How do you cover a surface crowded with aromatic and aliphatic side chains while also satisfying the histidine, lysine and glutamines set among them? That is the problem posed by this largely helical site on a bacterial target, the pEK499-p136 HEPN domain-containing protein. The candidate is a 66-residue minibinder. All structures here are computed, and each mutation's effect is deduced from a model's assessment of the interface, not measured.

Target sequence: MDKKIIREKLSWFRGNIISDATVIEGALGWRLRTYFFPKTNRQASIFYWYIINTSHFSFDKKISLYEQIPYFKKLKQYPKVKNSLRFVQRLRNAVAHWELDEKMSDENEIVIYNPVTLERVKLDDKLMEEFKEHEKFLLKIFGWEQTLREKYGIRSKK

Starting binder: MTEAQRARQRFERAMDRAFRALIRVARANNKDPRAFRQLLRAFERAVVAFLELEEATRRQREETGQ

Modelled complex:
Amino acid sequence: MDKKIIREKLSWFRGNIISDATVIEGALGWRLRTYFFPKTNRQASIFYWYIINTSHFSFDKKISLYEQIPYFKKLKQYPKVKNSLRFVQRLRNAVAHWELDEKMSDENEIVIYNPVTLERVKLDDKLMEEFKEHEKFLLKIFGWEQTLREKYGIRSKK
Amino acid sequence: MTEAQRARQRFERAMDRAFRALIRVARANNKDPRAFRQLLRAFERAVVAFLELEEATRRQREETGQ
Repeated sequence: MDKKIIREKLSWFRGNIISDATVIEGALGWRLRTYFFPKTNRQASIFYWYIINTSHFSFDKKISLYEQIPYFKKLKQYPKVKNSLRFVQRLRNAVAHWELDEKMSDENEIVIYNPVTLERVKLDDKLMEEFKEHEKFLLKIFGWEQTLREKYGIRSKK
Repeated sequence: MTEAQRARQRFERAMDRAFRALIRVARANNKDPRAFRQLLRAFERAVVAFLELEEATRRQREETGQ
């Protein structure tokens, strides 16, 4: 019935989720940079601008690199960080590539599905609350305090 | 295959090598100087490949865009 409204809300979810996932990717890239190059120098700049910040070094590859670093795997928070990164990655990929299920969607609940696997995701306020909790957690872990303050009003402690 | 396509393949291979070099350094907990030197060499090759790709892409646009 209100198919234009449903598509406008889908566009809103896509824009917000992809934008936030890009911020999380940036924070992860910075955390990887500080692991390999603790000091700012020419090699750190080459890594950051020509390697980590290229489209070829995708979010998927950044997560894969993070998961293969023994130092990170030994941290107490690692299982939670890994799960949050994969949640964000999967959701971002879903909103970027999956198709609207017009029959199952309405003004309050947008349903998208993977056209290959037929898996479905509901894009609603509950999902966005869950996504934002993962985002706040990851930004705290990666020390991305400016976004925490500006977007969520959170003053980071330690 | 075009010059830009070949340059892109070279860039992608250089980036894959850089990724593998990062893994080797990480597995040694960033304490293996030989692995680190190999990483720096892989980065330099990736920068060269990137610049070659940019140049090839620029030439292709000039040929098609007048």

The binder presents two helices. On the first, Met15, Phe19 and Leu22 gather around the target's Phe57, while Asp16 and Arg27 make polar contacts. On the second, Leu40 and Phe43 meet the target's Phe37, and Val47 and Phe50 reach its Tyr50. Each round mutates the working design, the best variant so far, and is judged against it.

Round 1 tries D16Y, a large predicted loss. Asp16 forms a hydrogen bond to the target's His56 and a salt bridge with its Lys61. With tyrosine there, the binder cannot be placed reliably, probably because a bulky neutral ring is no substitute for a compact negative charge.

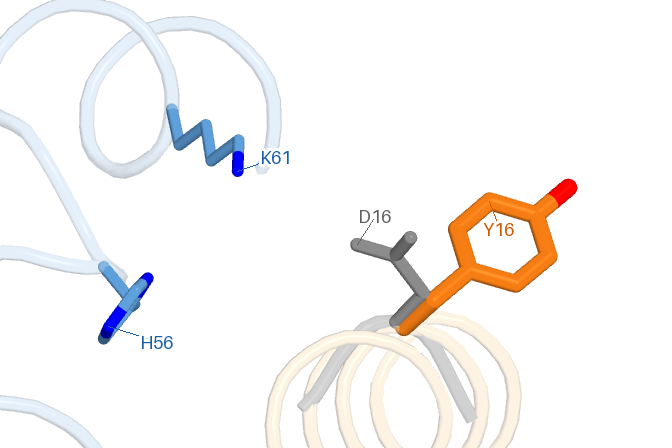
D16Y beside target His56 and Lys61, with the old side chain gray, the new one orange and target residues blue. In every panel, a dashed line is a polar contact in that particular model; a bond that most other predictions lack is treated as absent in the text.

In round 2, L22A is predicted to bind far more weakly. Leu22 nestles among the target's Phe36, Phe47, Phe57 and Leu65. Alanine would presumably leave a hollow in this oily cluster, and no convincing complex emerges.

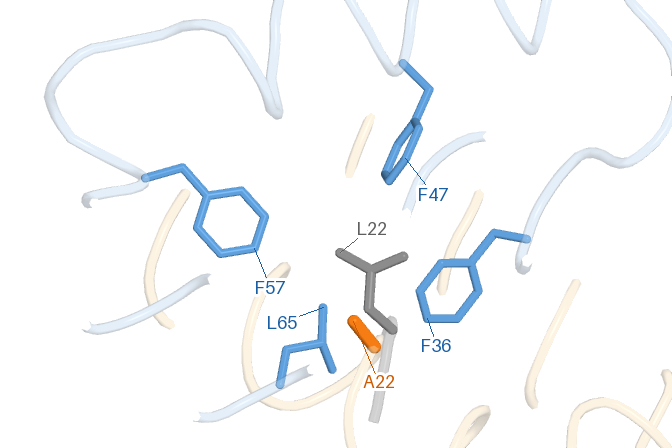
L22A among target Phe36, Phe47, Phe57 and Leu65.

Round 3's R27S makes a much poorer predicted binder. Arg27, late in the first helix, hydrogen-bonds to the target's Gln68. Serine may be too short to reach this edge of the site, although the variant's placement is too uncertain to tell.

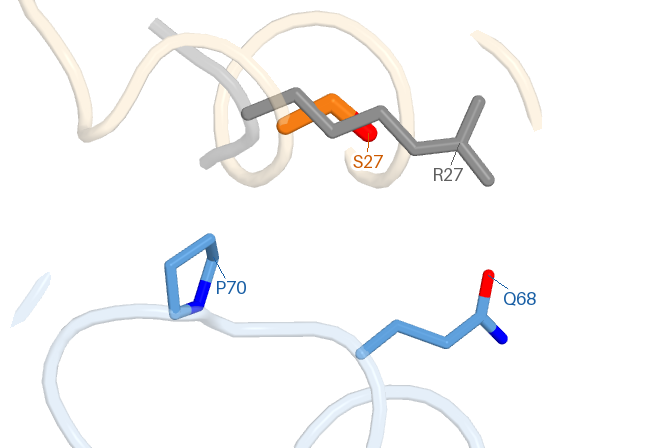
R27S near target Gln68 and Pro70.

Round 4 combines E12D+V25S+R27K and is predicted to bind far worse. The original residues, all on the first helix, meet the target's His56, Phe36 and Gln68, respectively. Each replacement is smaller, but without a dependable structure or separate tests, the blame cannot be assigned.

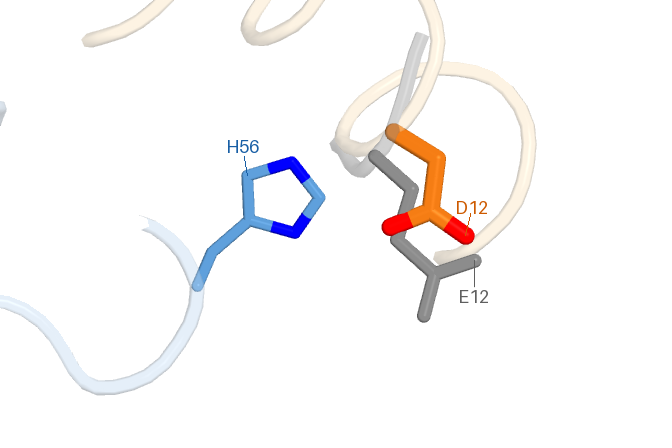
E12D next to target His56.

Round 5, E12L, brings a predicted loss. Glu12 rests against the target's His56, whereas leucine finds no lasting partner. The hydrogen bonds from binder Asp16 and Arg27 disappear too, as does Phe19's contact with target Lys61. A long polar side chain may suit this spot better than a greasy one.

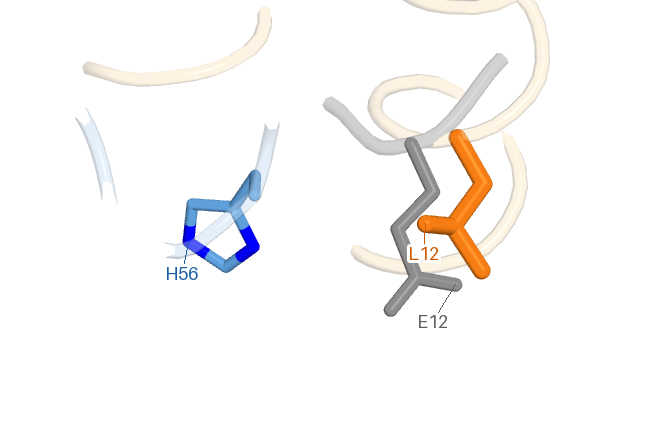
E12L beside target His56.

With L22F in round 6, the design is predicted to bind worse. The ring keeps leucine's neighbors and adds the target's Ile51, and binder Phe11 reaches target His56. However, Asp16 loses its hydrogen bond to that histidine, and Leu40 leaves target Gln43. The extra bulk may nudge both helices out of position.

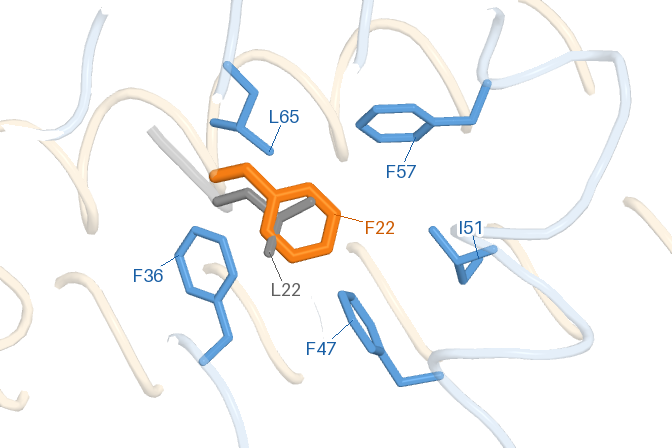
L22F among target Phe36, Phe47, Ile51, Phe57 and Leu65.

Round 7 introduces L22R+N30W+F50N, for a large predicted loss. Beforehand, Leu22 fills the aromatic cluster, loop residue Asn30 grazes the target's Tyr35 and Phe36, and Phe50 leans on its Tyr50. Afterward, no reliable arrangement is found. Burying arginine's charge is a plausible cause, though the other mutations may contribute.

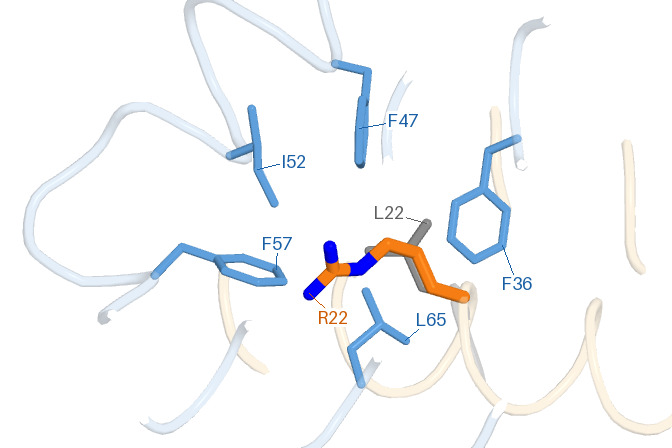
L22R, overlaid on the earlier design's pose, with target Phe36, Phe47, Ile52, Phe57 and Leu65.

In round 8, M15I is predicted to bind far more tightly. Both side chains touch the target's Ile51, His56 and Phe57, so the difference may lie in how the shorter, stiffer isoleucine seats the helix. Binder Phe11 now meets target Thr54, Ala18 meets target Ile51, and Glu44 forms a salt bridge with target Arg42. Meanwhile, Ile23 and Leu40 release the target's Leu65 and Phe37, respectively. M15I is carried into the working design.

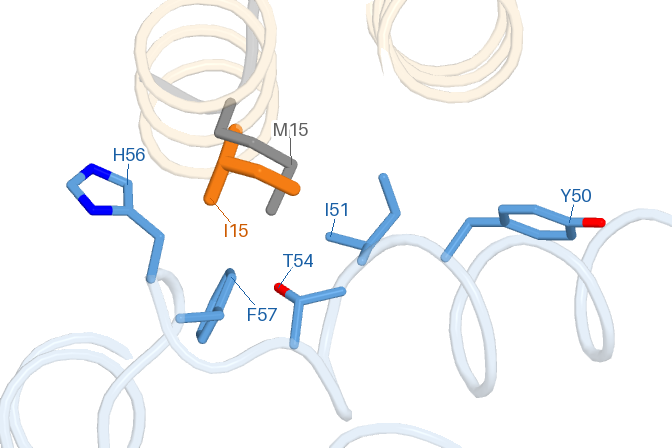
M15I with target Tyr50, Ile51, Thr54, His56 and Phe57.

Round 9's F50S leaves predicted binding about the same. Serine still touches the target's Tyr50 from the second helix, suggesting that the large ring adds little. The working design keeps Phe50.

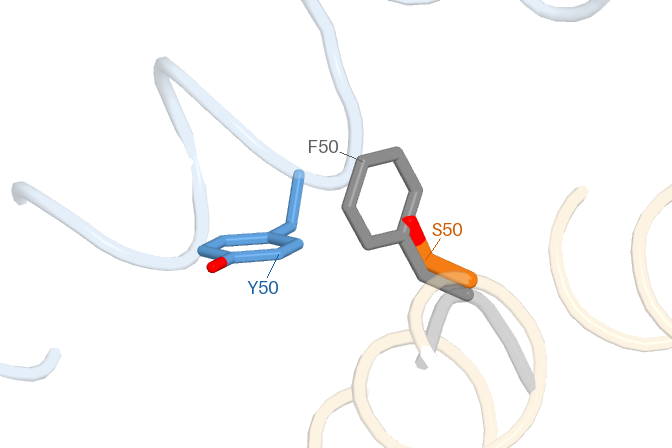
F50S against target Tyr50.

Round 10 tries F43I and yields a better predicted binder. Isoleucine retains the target's Phe37, Phe47 and Ile51 but gives up its Ile46. Binder Ile23 regains target Leu65, Leu39 reaches target Phe37, and Asn30 hydrogen-bonds to the backbone of target Tyr35. The Glu44 salt bridge goes, along with Val47's contact to target Ile46. A smaller side chain may let the binder settle toward its loop end. F43I is kept.

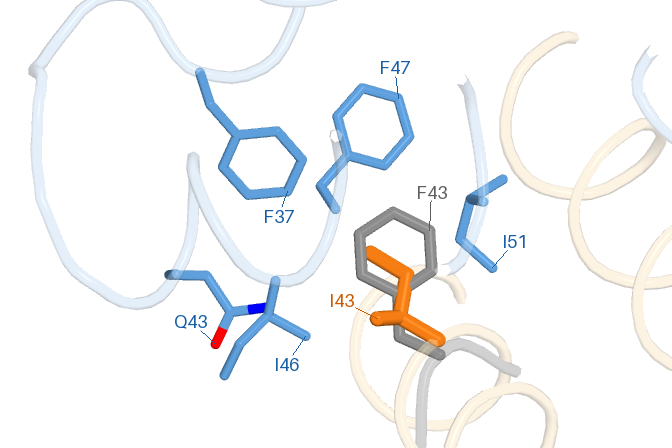
F43I with target Phe37, Gln43, Ile46, Phe47 and Ile51.

E12Q, in round 11, is predicted to bind about as well. Glutamine stays against the target's His56, and binder Phe11 joins it, while Asp16 loses its hydrogen bond there. Length and polarity seem to matter more at position 12 than negative charge. Glu12 stays.

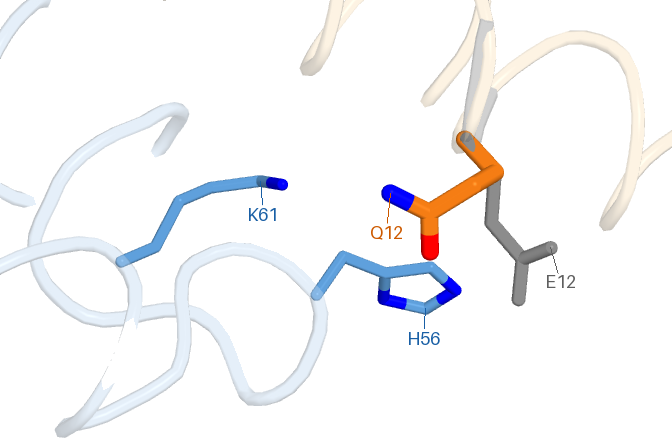
E12Q near target His56 and Lys61.

Round 12, F19E+I23V+L51V, is predicted to bind more weakly. Glu19 keeps the phenylalanine's contacts with target Phe57 and Lys61, even adding a salt bridge to the lysine. But neither it nor Val23 reaches target Leu65, and Val51 loses Leu51's faint contact with target Tyr50. Uncovering that target leucine may cost more than the ion pair repays, though the mutations are not tested separately.

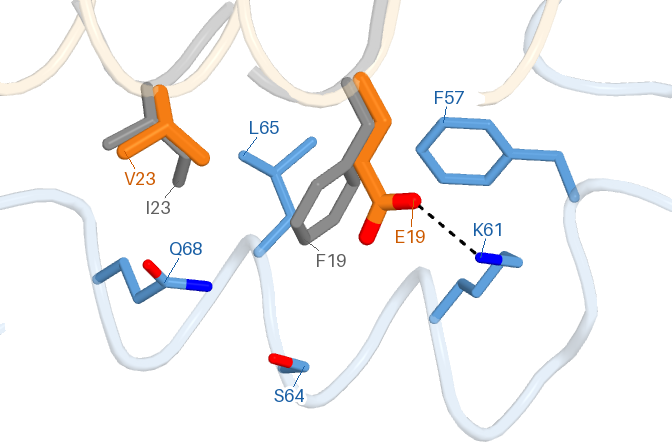
F19E+I23V with target Phe57, Lys61, Ser64, Leu65 and Gln68.

Round 13 combines F11W+R27Y+F50S, for a predicted gain. On the first helix, Trp11 spans the target's Thr54 and His56, where Phe11 meets only the threonine. Tyr27 lies against target Pro70, which Arg27 by this stage only brushes, as it does target Gln68. Ser50 maintains contact with target Tyr50, and binder Asn29 gains a hydrogen bond to target Tyr35. Since F50S alone is neutral in round 9, the new aromatics are the likelier contributors, but their shares are unknown. All three mutations carry forward.

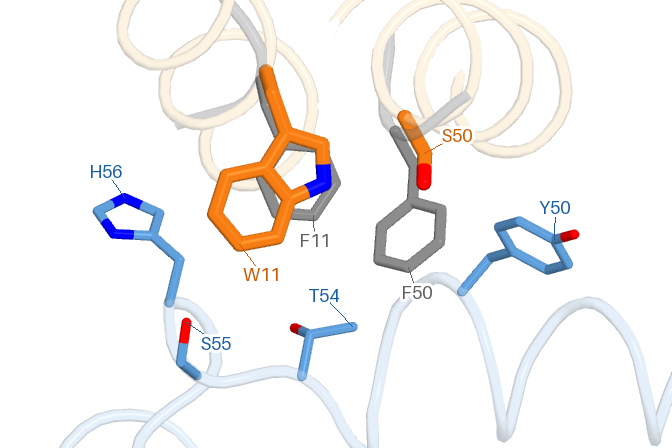
F11W+F50S with target Tyr50, Thr54, Ser55 and His56.

In round 14, L40F makes little predicted difference. Either side chain touches the target's Phe37 and Gln43, so the ring seems to offer nothing extra. Binder Ile43 picks up target Ile51, a contact that comes and goes, and a hydrogen bond to target Tyr35 passes from Asn29 to Asn30. Leu40 remains.

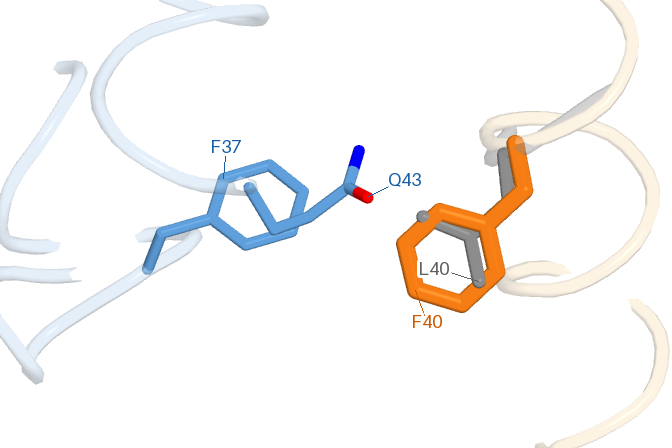
L40F beside target Phe37 and Gln43.

Round 15's E12K+A35L+L40I gives a comparable predicted binder. Lys12 still rests on the target's His56, though without Glu12's backbone hydrogen bond. On the second helix, position 35 has no consistent partner before or after, and Ile40 preserves leucine's contacts. Ile43 again gains target Ile51, while Asn29 loses its bond to target Tyr35. These positions appear tolerant, and none of the mutations is kept.

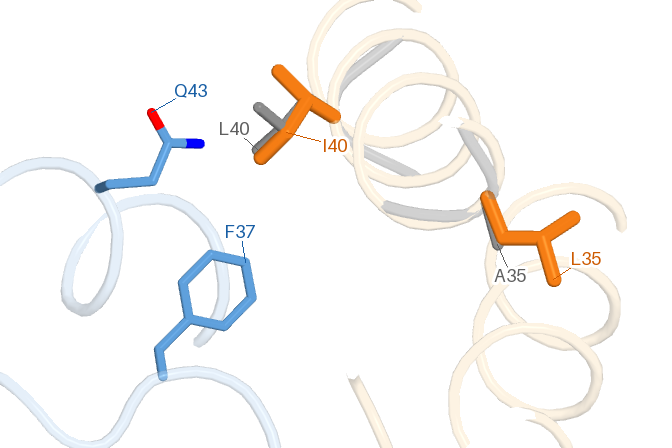
L40I+A35L with target Phe37 and Gln43.

Round 16 tries I15V, with no clear predicted gain or loss. Valine holds on to the target's His56 and Phe57 but falls short of Ile51. The branched shape it shares with isoleucine may count for more than that contact. Ile15 stays.

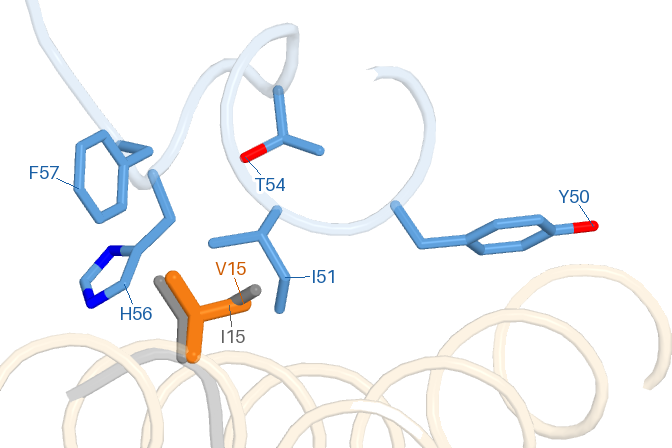
I15V with target Tyr50, Ile51, Thr54, His56 and Phe57.

The best design overall is therefore the one from round 13, F11W+M15I+R27Y+F43I+F50S. It has a confidently modelled interface and is predicted to bind far better than the start.

Final binder: MTEAQRARQRWERAIDRAFRALIRVAYANNKDPRAFRQLLRAIERAVVASLELEEATRRQREETGQ

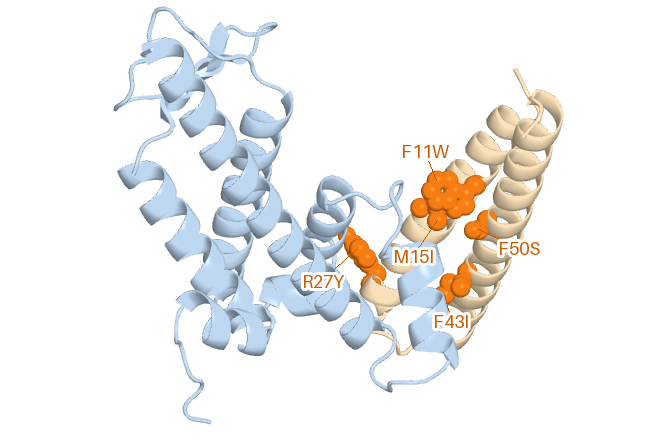
The final complex, with the target pale blue, the binder pale orange and side chains that differ from the start as orange spheres.

For this target, the predictions favor a hydrophobic core of well-fitted side chains. That means a compact, branched isoleucine or valine at binder position 15, leucine at 22 in the phenylalanine cluster, and isoleucine at 43 against target Phe37 and Phe47, probably helped by Phe19 and Ile23 covering target Leu65.

Around that core, they favor Asp16 paired with target Lys61 and a long polar residue at 12 beside target His56. Trp11 and Tyr27 appear useful at the edges, though they are tested only in combination, while positions 40 and 50 allow some freedom. The predictions argue against hollowing out, enlarging or probably charging position 22, putting a bulky neutral ring at 16 or leucine at 12, and trimming 27 to serine.